# Mutating a minibinder against a Paracoccus DUF6950 protein

The target is a DUF6950 domain-containing protein from Paracoccus.

Target sequence: MADRLGAFVEATASRPWDWATDNCTFWVADWALMRWGADFAARYRDRCRSEADAAALTAGGLVALVEPEIALPRKDAPAEGDIGVIEFRGRQVSAIWSGSHWLIRTPRGVAMVRARAIAIWGD

Starting binder: MKKTFEFELEYSDEPGVIIVRIFNDGDPSNFNFEIIFDAPEDFDEEKLRKKIREFVKKHNGKYRTNYEFFKALSKFLDKVIEKEQ

Predicted starting complex, target first:
Amino acid sequence: MADRLGAFVEATASRPWDWATDNCTFWVADWALMRWGADFAARYRDRCRSEADAAALTAGGLVALVEPEIALPRKDAPAEGDIGVIEFRGRQVSAIWSGSHWLIRTPRGVAMVRARAIAIWGD
Amino acid sequence: MKKTFEFELEYSDEPGVIIVRIFNDGDPSNFNFEIIFDAPEDFDEEKLRKKIREFVKKHNGKYRTNYEFFKALSKFLDKVIEKEQ
Repeated sequence: MADRLGAFVEATASRPWDWATDNCTFWVADWALMRWGADFAARYRDRCRSEADAAALTAGGLVALVEPEIALPRKDAPAEGDIGVIEFRGRQVSAIWSGSHWLIRTPRGVAMVRARAIAIWGD
Repeated sequence: MKKTFEFELEYSDEPGVIIVRIFNDGDPSNFNFEIIFDAPEDFDEEKLRKKIREFVKKHNGKYRTNYEFFKALSKFLDKVIEKEQ
């Protein structure tokens, strides 16, 4: 698990930020697709090309947007590589659990943060 | 090649956030990891900078990947911040 997550982070962290391809939610969805074979963001990828598109898609809350598309069990505590939605700086953000911190994709790269998880999914 | 790491410490006193940015050999354009956390009460920036510098110096060349170093430094900073509170 650590080698797979680390390899994913290394392969993706230097990509330029792009609201259509490399943002916080699509980054986490890429990981979920690689690990579990299902893309919870699939129906949204063609509908997001800008910050404004992302804001419109998430207007009702990020958990509300992604939870219906995630087939993984809801969990009370994360294991390494599990995915979630966290509350960070007043916003809901998609994240991957590193084993000790939440990993989030930001315009400048990848960040580790300590944050309250609103929802956690994994197997 | 062995990976060597450099860091920058950013502090915003409004809203009291510390960001530690990590990159290889002074090249943030290729790879930029961030550790973001709330500044503890009575935060001493120079003391923290010294502790991170010592950690980086002691551990440079020990990790195969940026991610492994990133995780190790994040855990170290948790301990540093926990002791200061």

All structures and effects on binding here are computed predictions, not measurements.

## Round 1: Glu34Ala, Lys71Ile

Binder Glu34, on strand 3, hydrogen-bonds to target Thr106 and salt-bridges to Arg108. Binder Lys71, on helix 2, pairs with target Glu80. Against the starting parent, predicted binding comes out equivalent, so the parent stays.

Those polar contacts vanish, but Ala34 keeps its backbone hydrogen bonds to target Val110 and Met112. Both salt bridges look dispensable, perhaps because water competes for them.

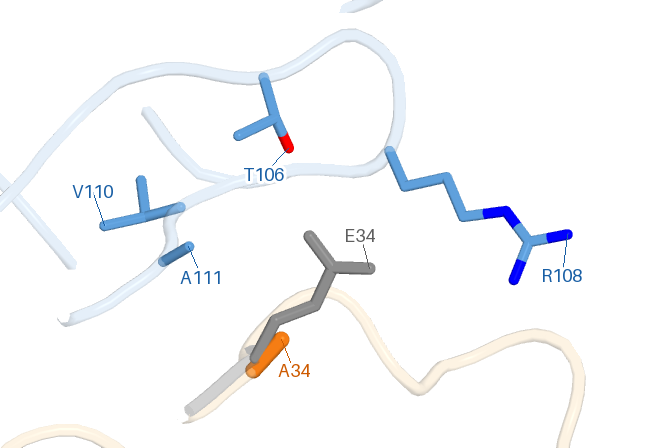
Glu34Ala beside target Thr106, Arg108, Val110 and Ala111, with the old side chain gray, the new one orange and the target's residues blue. The close-ups each come from a single predicted structure, whose polar contacts are dashed; the description keeps to bonds found in a majority of the models.

## Round 2: Glu34Phe, Lys75Ile

Glu34 changes again, along with helix 2's Lys75, which rests on target Ser100. This binder is predicted to match the parent, which is retained.

Phe34 lies against target Arg108, Gly109 and Ala111, and Ile75 still touches Ser100. The backbone bonds survive, suggesting they matter more than the side chain at 34.

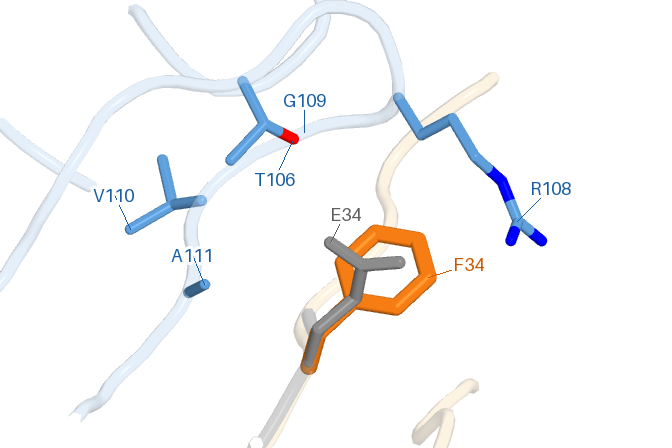
Glu34Phe with target Thr106, Arg108, Gly109 and Ala111.

## Round 3: Asn32Lys, Glu34Gln, Phe70Ala, Ser74Ala

Alongside Glu34, these replace loop residue Asn32, backbone-bonded to target Val110; Phe70, covering target Val110, Ala111 and Met112; and Ser74, against target His101. Carrying all four, the binder forms a stronger predicted interaction and becomes the parent.

Lys32 reaches target Ser14, Gln34 gives up the salt bridge, Ala70 touches only Met112, and Ala74 stays on His101. Binder Tyr67 now also meets Met112, so removing a bulky ring may let helix 2 settle, though no mutation can be credited alone.

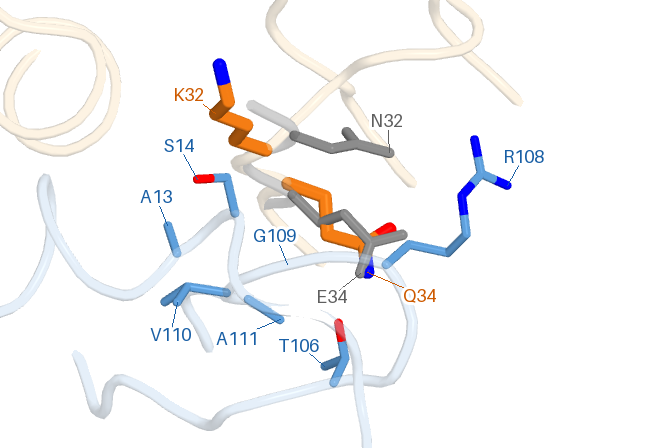
Glu34Gln and Asn32Lys near target Ser14, Arg108 and Val110.

## Round 4: Lys32Glu, Ile35Leu, Thr65Ile, Tyr67Arg

Lys32 touches target Ser14, Ile35 grazes target Met112, and Thr65 leans on target Glu10. Tyr67, early in helix 2, sits against target Gly6, Val9, Leu103 and Met112. When these mutations go in, the modelled complex is far weaker, and they are dropped.

Arg67 finds target Asp3 and Glu80, and Glu32 pairs with target Arg108. The new salt bridges probably cannot repay the ring's lost hydrophobic packing.

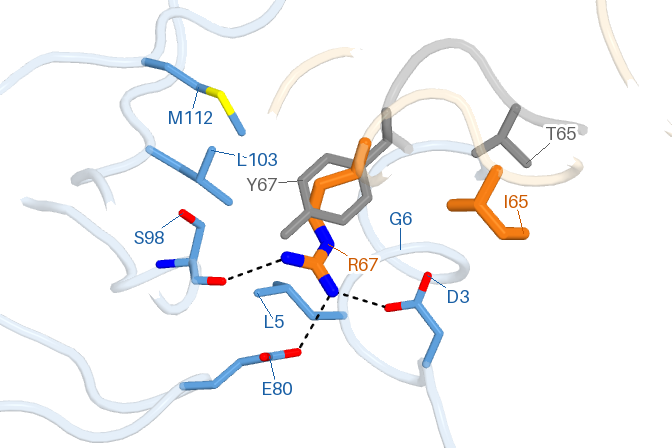
Tyr67Arg and Thr65Ile around target Asp3, Gly6, Glu80, Leu103 and Met112.

## Round 5: Phe33Glu, Ala70Gly, Ala74Arg, Asp78Asn

Phe33, on strand 3, covers target Val9, Ala13 and Val110. Ala70 touches target Met112, Ala74 touches target His101, and Asp78 bonds to target His101 and Arg114. Predicted binding comes out far worse than the parent's.

Glu33 abandons the greasy patch and sits near target Glu10, Arg74 approaches target Arg114, and Asn78 loses the salt bridge. Lost packing and two like-charge pairs are plausible causes, and glycine may also loosen the helix.

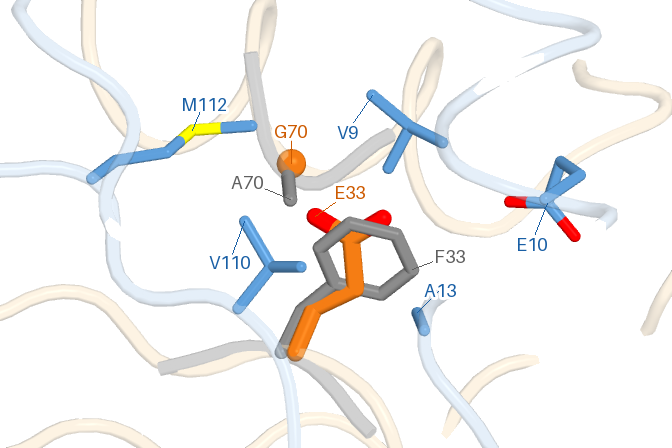
Phe33Glu and Ala70Gly with target Val9, Glu10, Ala13, Val110 and Met112.

## Round 6: Ile35Leu, Tyr67Phe

Ile35 only brushes target Met112, while Tyr67 fills the hydrophobic patch beside it. The double mutant is predicted to underperform the parent.

Phe67 keeps the tyrosine's contacts and adds target Leu5, and Leu35 meets Met112. The contacts don't explain the loss, which could come from either mutation.

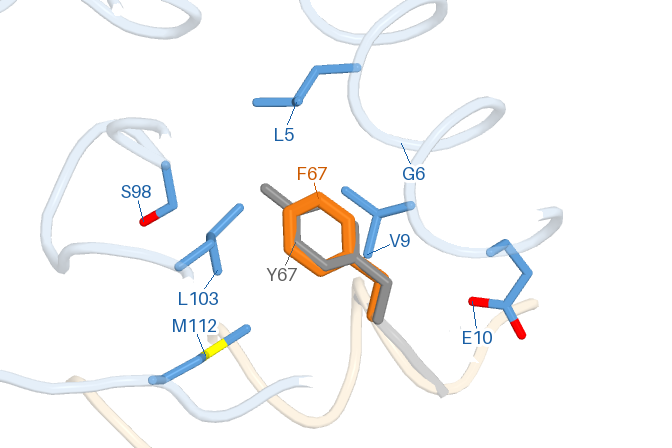
Tyr67Phe among target Leu5, Gly6, Val9, Leu103 and Met112.

## Round 7: Thr65His, Ala70Thr

Thr65, in the loop before helix 2, touches target Glu10, and Ala70 touches target Met112. With both mutations, the binder forms a stronger predicted interaction and takes over as parent.

The partners are unchanged, but binder Lys3 gains a salt bridge to target Glu10. Threonine may fit against the methionine more snugly than alanine, although His65 could share the credit.

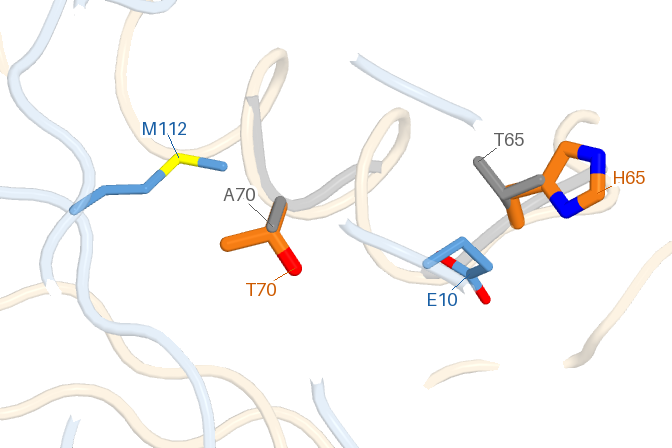
Thr65His and Ala70Thr with target Glu10 and Met112.

## Round 8: Phe5Tyr, Gln34Glu, His65Leu, Asn66Ala

Binder Phe5 has no stable target contact, Gln34 lies on target Ala111, His65 touches target Glu10, and Asn66 bonds to Glu10 through its backbone. Once these are introduced, the modelled complex is about as tight, and the parent stays.

The replacements keep the same contacts, though binder Lys3's salt bridge goes. Neither that bridge nor these particular side chains seem essential.

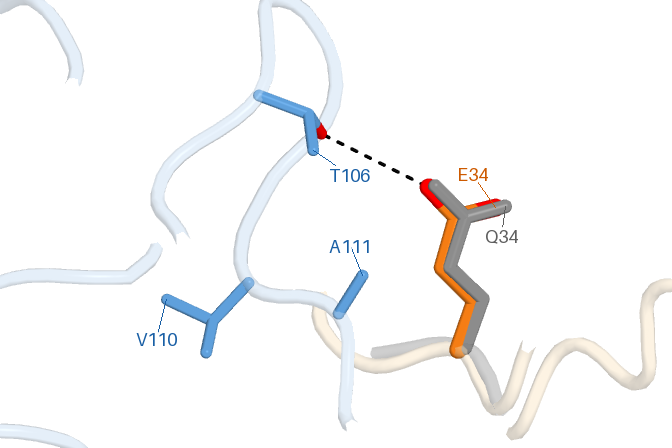
Gln34Glu near target Thr106, Val110 and Ala111.

## Round 9: Gln34Arg, Ala74Glu, Lys75Gly, Asp78Leu

Besides Gln34, these change the helix 2 residues facing target Ser100, His101 and Arg114. Relative to the parent, computed binding is far worse.

Glu74 hydrogen-bonds to target His101, but Arg34 crowds target Arg108, Gly75 loses contact, and Leu78 cannot pair with Arg114. Repulsion and the missing aspartate are likely contributors.

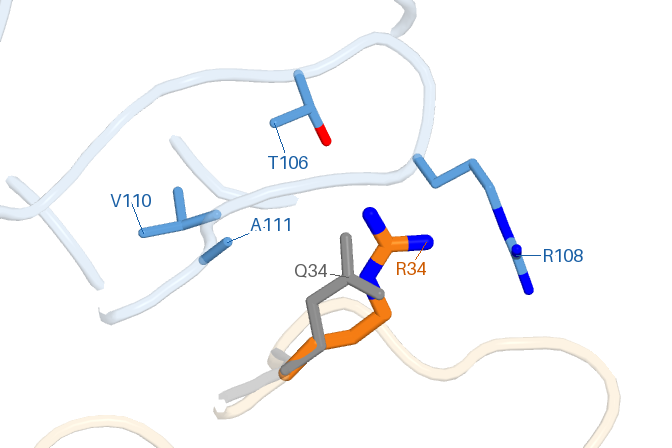
Gln34Arg with target Thr106, Arg108, Val110 and Ala111.

## Round 10: Phe55Lys, Thr70Ala

Phe55, in binder helix 1, makes no lasting target contact, while Thr70 rests on target Met112. This binder is expected to bind less well than the parent.

Ala70 still reaches Met112, presumably with less surface. Lys55 stays off the target but might disturb the binder's fold.

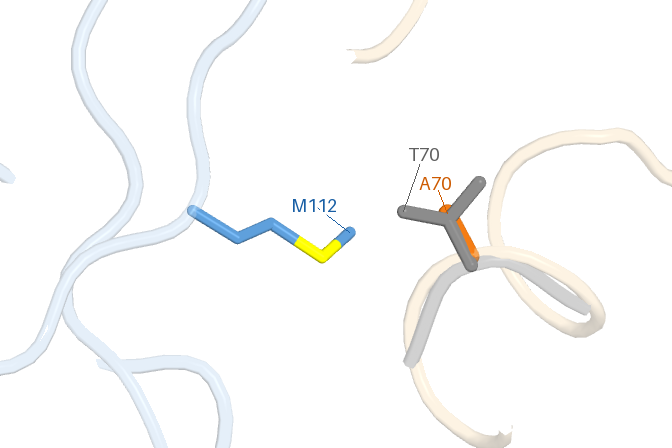
Thr70Ala beside target Met112.

## Round 11: Asp44Ser, Thr70Ala

Thr70 is again trimmed at target Met112, now together with binder Asp44, a loop residue without steady target contact. Carrying these, the binder forms a weaker predicted interaction than the parent.

Ser44 also stays off the target. Two losses sharing Thr70Ala suggest that threonine's extra bulk helps.

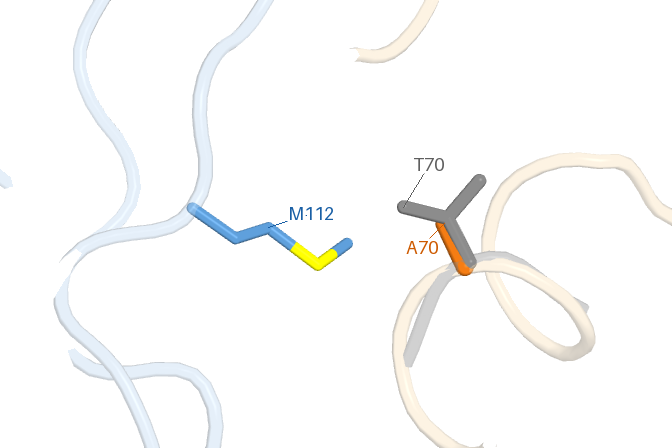
Thr70Ala against target Met112.

## Round 12: Asn66Lys, Tyr67Gly

Both binder residues donate backbone hydrogen bonds to target Glu10, and Tyr67 also covers the hydrophobic patch. When the pair is introduced, the predicted complex is much weaker.

Gly67 keeps its backbone bond but loses all the ring's packing, and Lys66 hardly touches Glu10. Since alanine was tolerated at 66, the missing ring is the main suspect.

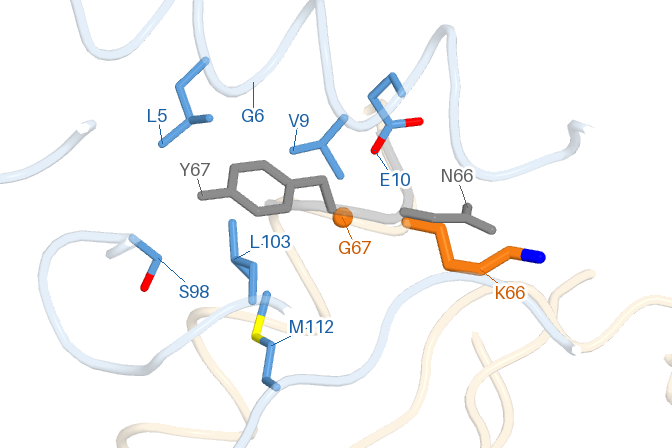
Tyr67Gly and Asn66Lys near target Gly6, Val9, Glu10, Leu103 and Met112.

## Round 13: Glu14Ala, Phe33Trp, Gln34Leu, Tyr67Gln

Binder Glu14 skims target Arg89, Gln34 lies on target Ala111, and the rings of Phe33 and Tyr67 both meet target Val9. Predicted binding comes out worse than the parent's.

Trp33 keeps Val9 but trades target Ala13 and Val110 for Met112 and Glu10. Gln67 only hydrogen-bonds to the backbone of target Gly6, so the patch probably loses too much cover.

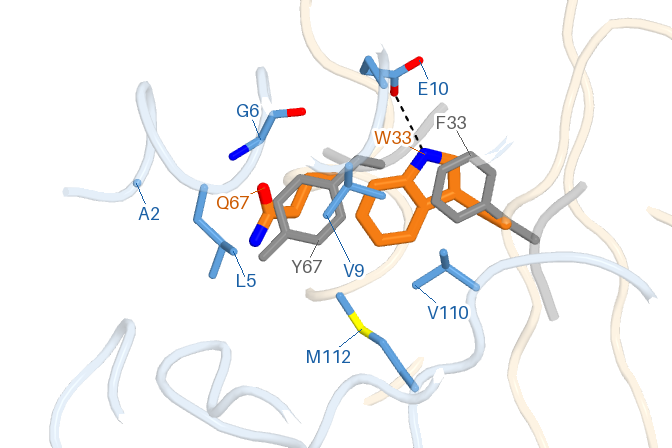
Tyr67Gln and Phe33Trp with target Gly6, Val9, Glu10, Val110 and Met112.

## Round 14: Phe31Gln, Asp38Ser

Loop residue Phe31 lies against target Arg108, and binder Asp38 has no steady partner. This binder is predicted to fall short of the parent.

Gln31 scarcely reaches Arg108, and binder Phe33 slips off target Val110. Aromatic rings pack well against arginine, which may be what is missed.

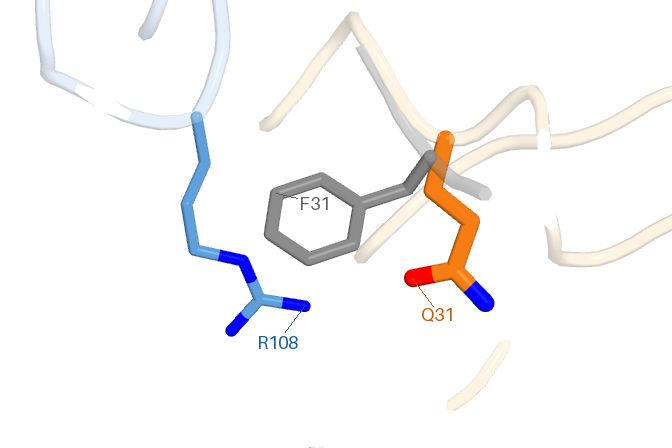
Phe31Gln beside target Arg108.

## Round 15: Glu14Gln, Lys32Trp, Tyr67Asn, Thr70Ser

Binder Glu14 grazes target Arg89, Lys32 touches target Ser14, and Tyr67 and Thr70 share target Met112. With these mutations, the binder's modelled interaction is far weaker than the parent's.

Trp32 moves onto target Ala13, Ser70 stays on Met112, and Asn67 touches only target Gly6. Smaller polar side chains likely leave the hydrophobic surface underfilled.

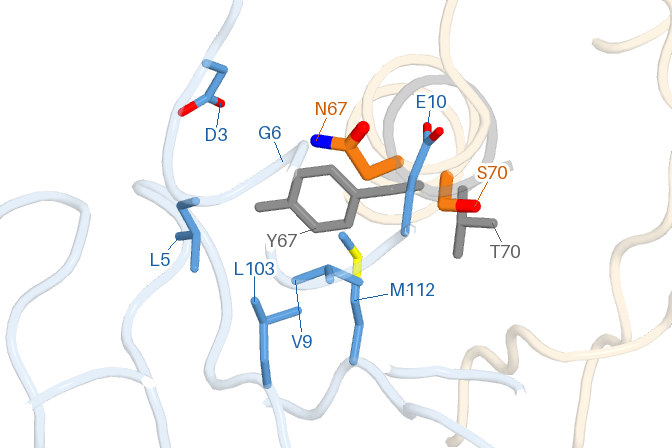
Tyr67Asn and Thr70Ser around target Gly6, Val9, Leu103 and Met112.

## Round 16: Asp38Tyr, Tyr67Lys, Ala74Ser, Lys75His

Binder Asp38 has no regular contact, Tyr67 occupies the hydrophobic patch, and Ala74 and Lys75 meet target His101 and Ser100. When all four change, the predicted complex is far weaker.

The binder cannot be placed reliably, so there are no new contacts to interpret. Losing Tyr67 would fit the earlier rounds.

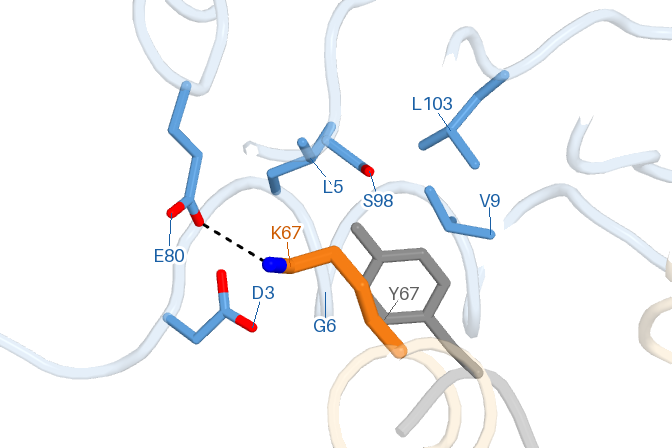
Tyr67Lys with target Asp3, Gly6, Val9, Glu80 and Leu103.

## Round 17: Phe33Tyr, Ile36Val, Tyr67Lys, Lys71Arg

Phe33 and Tyr67 flank target Val9, Ile36 touches target Phe88 and Ala111, and Lys71 lies on target Met112. Computed binding comes out far below the parent's.

Lys67 and Arg71 both pair with target Glu80, while Tyr33 shifts toward target Leu103. Val36 loses its packing, and binder Lys32 loses its backbone bond to target Val110. Again, salt bridges seem a poor exchange for close fit.

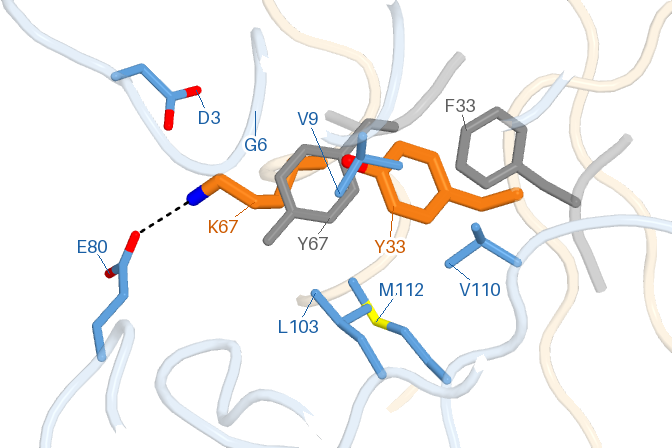
Tyr67Lys and Phe33Tyr near target Asp3, Val9, Glu80, Leu103 and Val110.

## Round 18: Phe31Pro, Phe33Arg

Phe31 rests on target Arg108, and Phe33 on target Val9, Ala13 and Val110. This binder is predicted to underperform the parent by a wide margin.

Pro31 makes little contact. Arg33 salt-bridges to target Glu10 but leaves Ala13 and Val110. With both charges faring badly at 33, the site probably needs nonpolar cover.

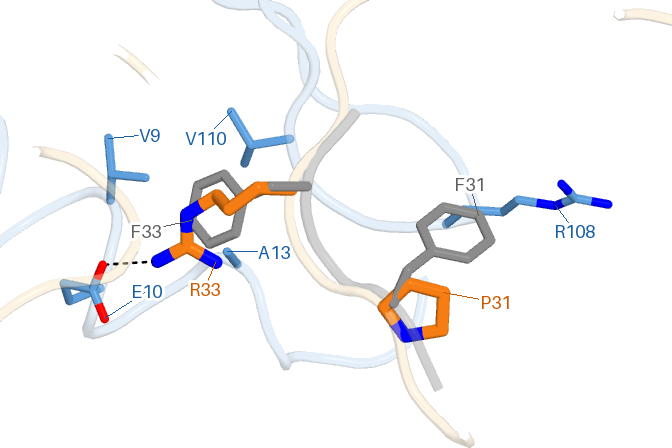
Phe33Arg and Phe31Pro with target Val9, Glu10, Ala13, Arg108 and Val110.

## Round 19: Pro15Leu, Ser29Asn, Ile36Leu, Thr70Asn

Binder Pro15 touches target Arg89, Ser29 has no stable partner, Ile36 meets target Phe88 and Ala111, and Thr70 meets target Met112. Carrying these, the binder forms a weaker predicted interaction, so the parent stays.

Asn29 gains a backbone bond to target Arg108, but Leu15 drifts from Arg89, Leu36 loses Ala111, and Asn70 puts a polar amide against Met112. Several small misfits may add up.

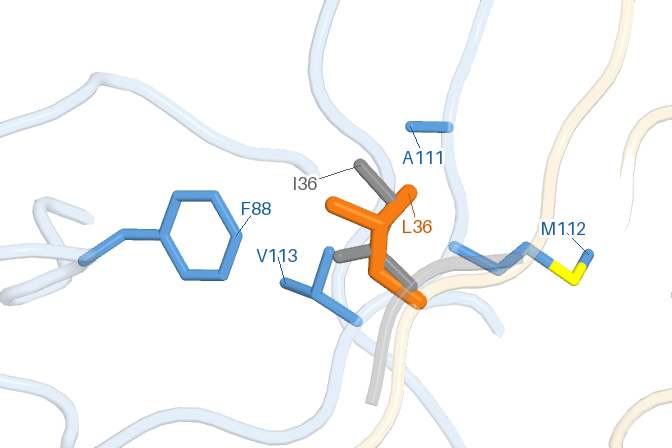
Ile36Leu beside target Phe88, Ala111, Met112 and Val113.

## What this target wants

The best design is the parent from round 7. It carries Asn32Lys, Glu34Gln, Thr65His, Phe70Thr and Ser74Ala, and is predicted to bind better than the start, with a confidently modelled interface.

Final binder: MKKTFEFELEYSDEPGVIIVRIFNDGDPSNFKFQIIFDAPEDFDEEKLRKKIREFVKKHNGKYRHNYEFTKALAKFLDKVIEKEQ

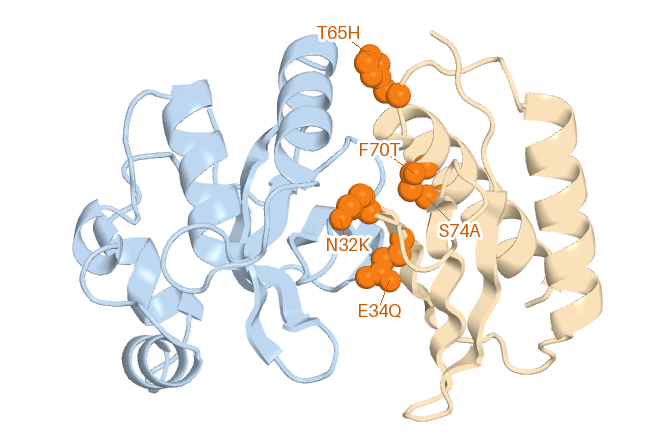
The final complex, with the target pale blue, the binder pale orange and side chains that differ from the start as orange spheres.

The predictions favor a binder strand whose residues 32, 34 and 36 pair with the backbone of target Val110 and Met112, flanked by two aromatic anchors. Phe33 covers target Val9, Ala13 and Val110, and Tyr67 covers target Gly6, Val9, Leu103 and Met112. Every variant changing either ring ranks lower, though always alongside other mutations.

Around that core, they favor a compact threonine at 70 against target Met112, Ile36 on target Phe88 and Ala111, Phe31 on target Arg108, and Asp78 bonded to target His101 and Arg114. Binder positions 34 and 65 accept varied side chains.

They disfavor charged or small polar residues at the anchors, glycine in helix 2, and like charges facing target Glu10, Arg108 or Arg114. Above all, avoid giving up hydrophobic packing to gain a salt bridge.